Designing a minibinder for a Lactobacillaceae single-stranded DNA-binding protein

The target, a single-stranded DNA-binding protein: MINIVALTGRLTKDIELRYTANGSAVSSFTLAVNRQFTNRNGDREADFINCVIWRKAAENLAKYTHKGSLIGLDGRVQTRTYENSEGKRMYITEIVVNNFSLLEPKPKGQGDPDVTDNDLPF

The starting binder, with 86 residues in three helices: SEKERRMKIEEVLEIKASLPVLVRLWRKYKKQSKNSSLAARIARMVKAAIEKNLARLEKVARQVGDPKRLRRELKLIKEVERIISQ

The site spans several target strands, their neighboring loops and the C-terminal tail. Every structure and outcome here is computed, not measured. Each swap changes a binder residue in the best design so far.

What does L38E do in helix 2 of the starting design, which the model cannot dock reliably? The modelled interface improves, and the swap is kept. E38 rests against target I2, and its polar tip may suit the target's N-terminus better than leucine does.

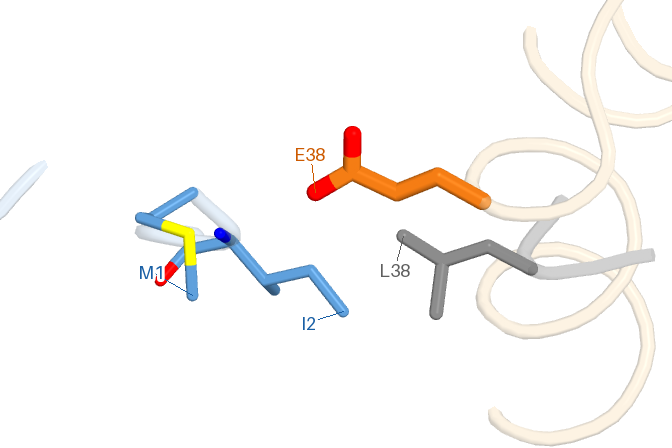
L38E is shown near target M1 and I2, with the old side chain gray, the new one orange and target residues blue. These views use one predicted model apiece and draw its polar contacts as dashes; only those that persist from model to model count as bonds in the text.

How does E11L fare in helix 1, where the glutamate grazes target Q36 and R44? Predicted affinity falls, and E11 stays. The variant has no dependable placement, perhaps because leucine is a poor match for these polar neighbors.

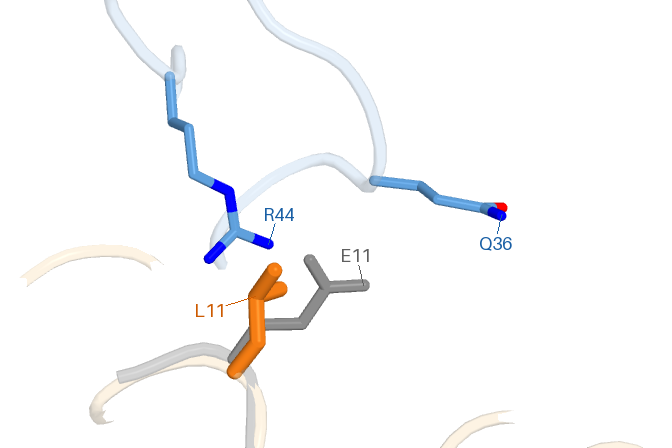
E11L is shown with target Q36 and R44.

What comes of A17V+P20L+P67E? In helix 1, A17 lies against target L70 and L103, and P20 against target L120, P121 and F122; P67 in helix 3 has no regular partner. The combination is predicted to boost binding and is carried forward. V17 additionally reaches target T8 and I71, L20 adds target S101, and binder S18 gains a hydrogen bond to T8. E67 stays clear of the target. Fuller hydrophobic packing and a helix freed of proline could both help, but no swap is tested alone.

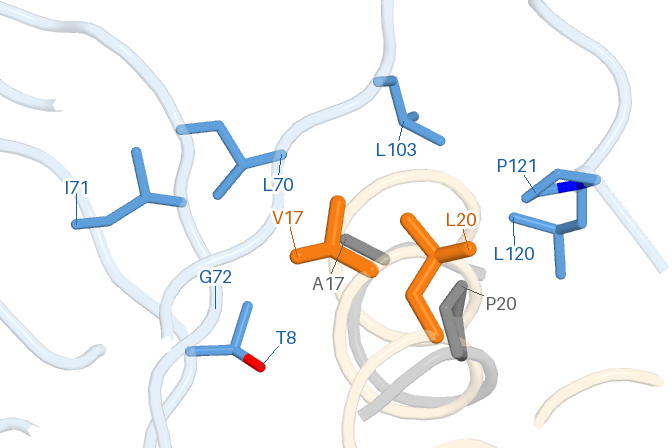
A17V and P20L are shown with target T8, L70, I71, G72, L103, L120 and P121.

Does A61V matter, at a helix 2 position with no lasting target contact? The variant is more likely to bind, by the model, and is kept. Valine also stays off the target, so contacts do not explain the gain.

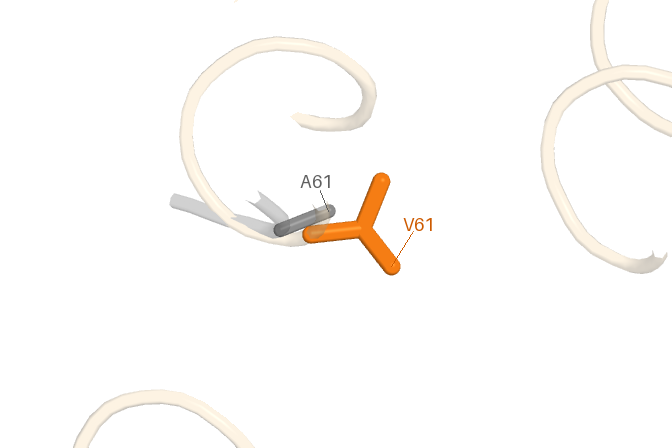
A61V is shown with no target residue close enough to draw.

What happens with L19Y in helix 1, where leucine only brushes target F122? Predicted affinity falls sharply, and L19 is retained. The model no longer settles on a binding arrangement; the larger, polar-tipped ring may disturb the binder's own packing.

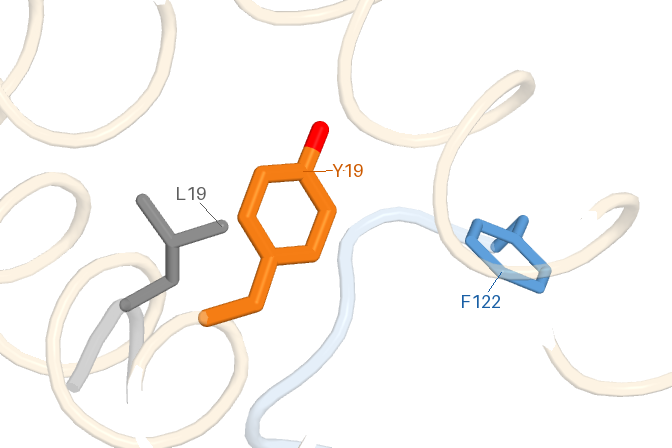
L19Y is shown beside target F122.

And I83Y, where the helix 3 isoleucine presses against target F122? The modelled interface deteriorates greatly, so the swap is dropped. Y83 meets target P121 instead, and binder L20 loses its contact with that proline. The ring probably upsets the seating of the tail.

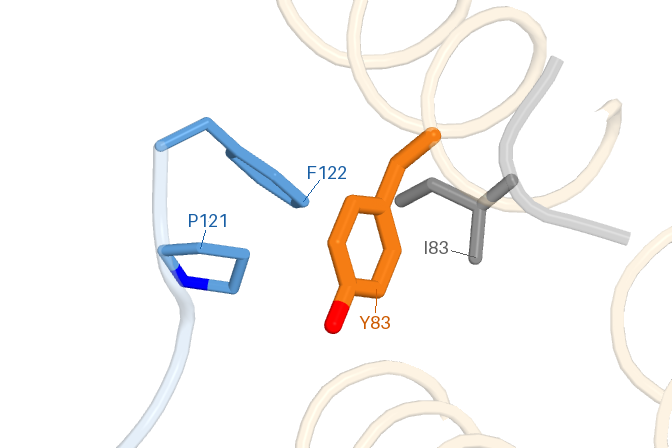
I83Y is shown with target P121 and F122.

What follows from Y29H+L76N+I83M? Y29 in helix 1 leans on target I4, while in helix 3 L76 meets target L120 and F122, and I83 meets F122. The set is predicted to diminish binding greatly and is discarded. H29 only skims I4, and N76 keeps L120 but loses F122, which M83 still touches. Thinner hydrophobic contact is a plausible cause, though the blame cannot be divided.

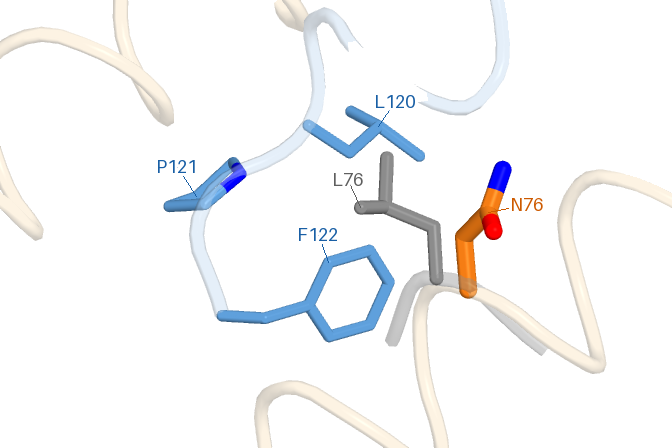
L76N is shown with target L120, P121 and F122.

How about K3Q+M7I+E38R? In helix 1, K3 grazes target N41 and D43, and M7 grazes target T38 and G42; E38 rests on target I2. Predicted affinity falls steeply, and none is kept. Q3 and I7 lose touch with the target, and R38 only skims target M1 and I2. Both ends of the interface seem to loosen, with no single swap isolated.

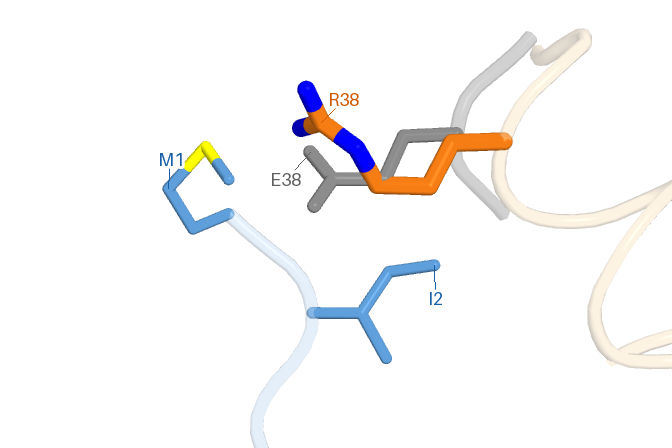
E38R is shown with target M1 and I2.

What is the effect of E10I, where the helix 1 glutamate forms a salt bridge with target R10? The variant is much less likely to bind, by the model, so E10 stays. Isoleucine makes only glancing contact with the arginine, and binder E14 loses its hydrogen bond to target N34. The charge pair probably anchors this stretch of helix.

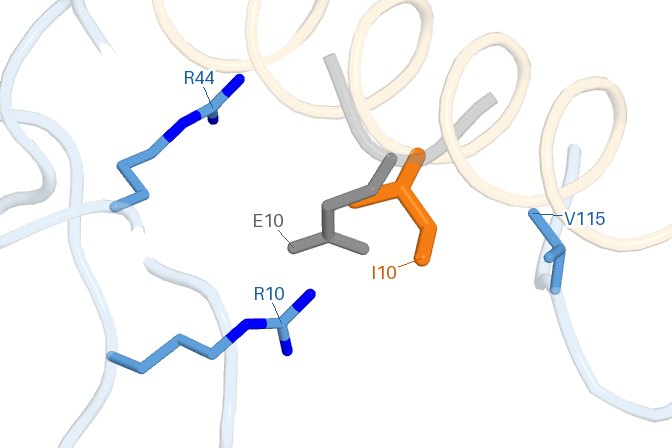
E10I is shown with target R10, R44 and V115.

Where does L13K lead, given that this helix 1 leucine lies against target L103? Predicted affinity rises, and the swap is adopted. K13 only brushes target L70 and L103, while binder R72 gains contact with target V115. A small shift in the tail's fit might contribute, but the lighter contact at position 13 does not itself explain the gain.

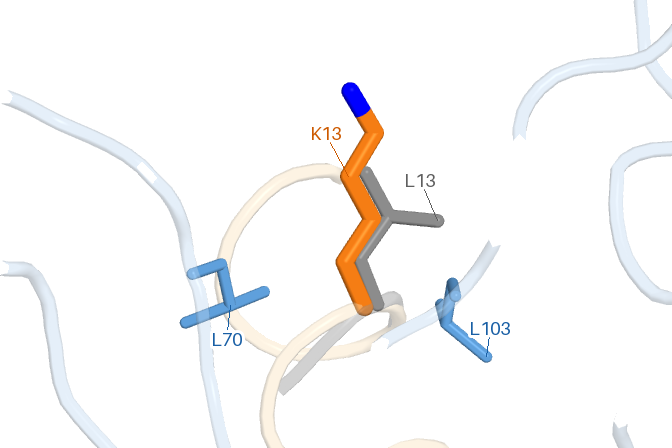
L13K is shown with target L70 and L103.

Does A40K change anything, at a helix 2 position without a regular target partner? Predicted affinity is about the same, and A40 stays. Lysine finds no partner either, and binder V21 picks up contact with target D74 to no evident benefit.

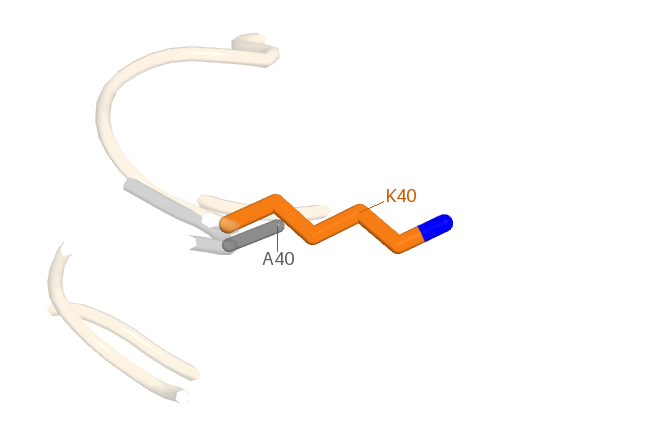
A40K is shown with no target residue within drawing range.

What of S18Q, where the helix 1 serine hydrogen-bonds to target T8? The modelled interface deteriorates, and serine is retained. Q18 lies against T8 and bonds to it, including through the backbone, while binder E14 and V21 gain contact with target L70 and D74, respectively. However, binder R56 now sits near the like-charged target R44, and binder R72 loses target V115. The longer side chain may shift the binder at a cost elsewhere.

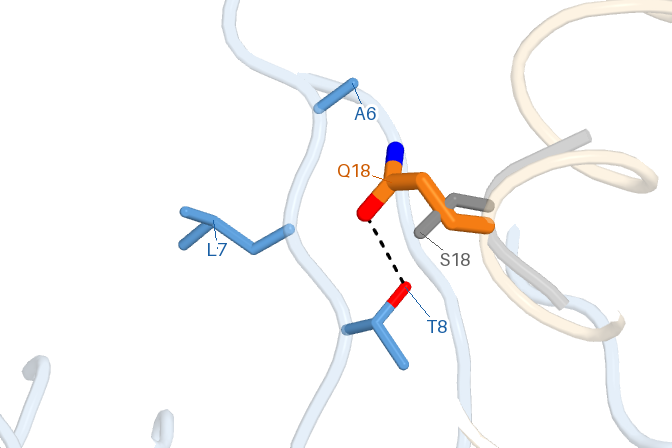
S18Q is shown with target A6, L7 and T8.

How does L70V turn out in the binder's helix 3, where leucine makes no consistent target contact? The model finds it about equally likely to bind, and it is not adopted. Valine also stays off the interface, which probably explains the tolerance.

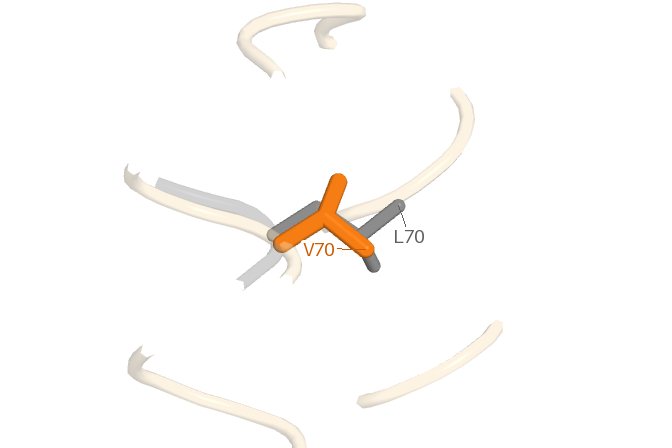
Binder swap L70V is shown with no target residue near enough to include.

What results from S18L+A40K+L76E, given that S18 bonds to target T8, A40 has no partner, and L76 meets target L120 and F122? Predicted affinity falls heavily, and the set is dropped. No reliable docking remains. A40K was neutral alone, so suspicion rests on removing the serine's hydroxyl, placing a charge against the hydrophobic tail, or both.

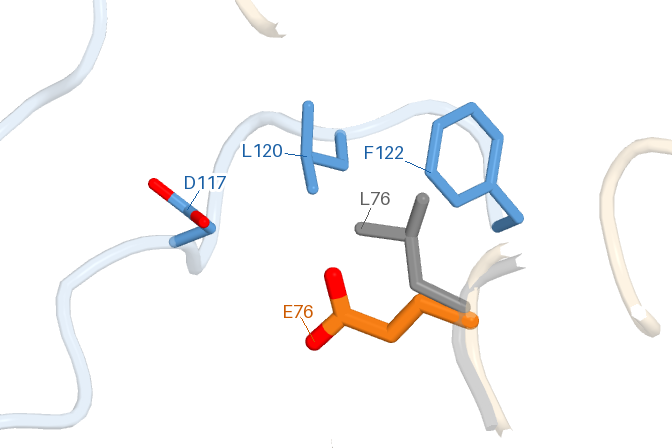
L76E is shown with target D117, L120 and F122, with the variant laid onto the earlier design's pose.

What does L76E do alone, replacing the leucine that meets target L120 and F122? It is predicted to diminish binding greatly, so L76 stays. E76 touches L120 and bonds to its backbone, but loses F122 and sits against the like-charged target D119. Binder K3 loses a salt bridge to target D43, and binder E14 its bond to target N34. New links, including binder R72 to D119 and binder K16 to the backbone of target N118, apparently cannot offset these costs.

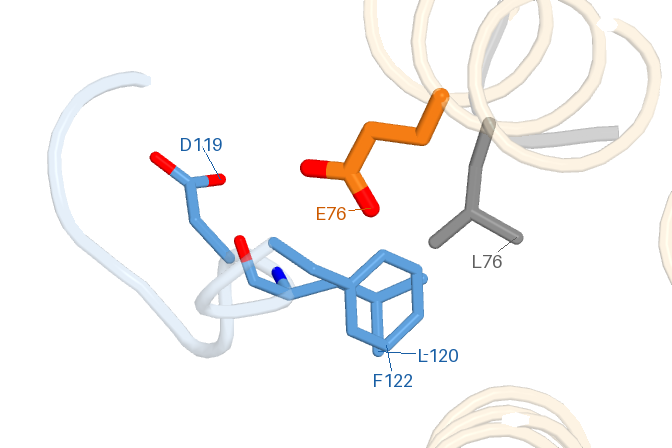
L76E is shown with target D119, L120 and F122.

How does E14Q+R27N+E79T fare? In helix 1, E14 bonds to target N34 and pairs with target R44, while R27 has no regular partner; E79 in helix 3 lies against target F122. The modelled interface deteriorates, and the swaps are dropped. Q14 trades its polar links for contact with target L70, N27 remains unpartnered, T79 only grazes F122, and binder K3 loses its bridge to target D43. Lost charge pairing may matter, though the swaps are not separated.

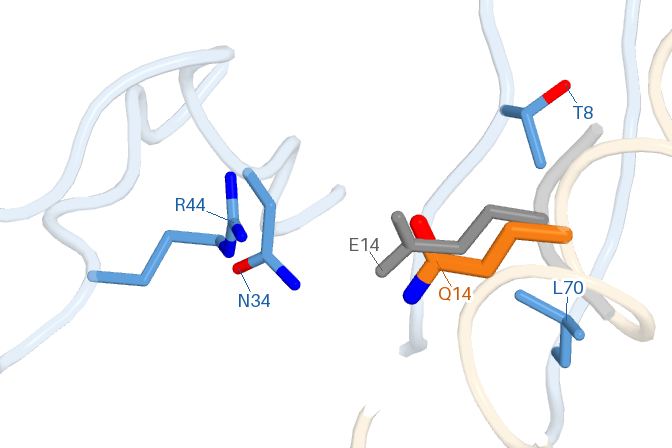
E14Q is shown with target T8, N34, R44 and L70.

The overall best carries L13K+A17V+P20L+L38E+A61V+P67E. It is confidently docked and, by the model, far more likely to bind than the starting design.

Its sequence: SEKERRMKIEEVKEIKVSLLVLVRLWRKYKKQSKNSSEAARIARMVKAAIEKNLARLEKVVRQVGDEKRLRRELKLIKEVERIISQ

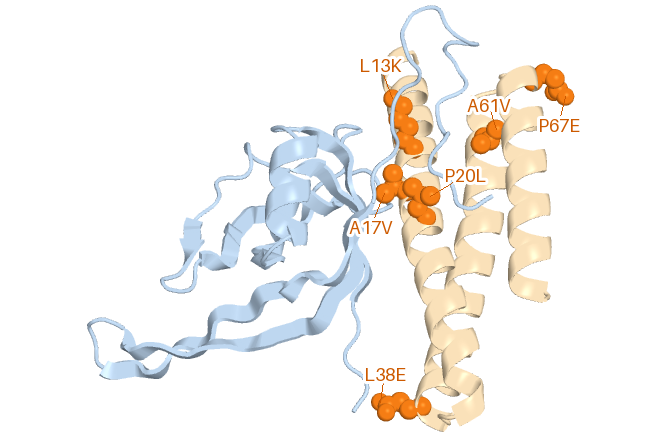
The whole final complex is shown with the target pale blue, the binder pale orange and side chains that differ from the start as orange spheres.

The predictions favor a hydrophobic center on helix 1, with binder V17 against target T8, L70, I71 and L103, and binder V21 against target G72 and L73. The target's tail, L120 to F122, is cradled by binder L20, V23, L76, E79, V80 and I83, mostly aliphatic side chains. Near the target's N-terminus, binder L25 and Y29 cover I4, while binder E38 and I42 meet I2, with E38 also bonding to its backbone.

Around these patches, the predictions favor complementary polar groups: acidic binder E10 and E14 facing target R10 and R44, basic binder K3 and R24 facing target D43 and D74, and a small serine at binder position 18 bonding to target T8. They argue against tyrosine at binder positions 19 and 83, hydrophobic replacements for E10 and E11, glutamine at 18 and an acid at 76.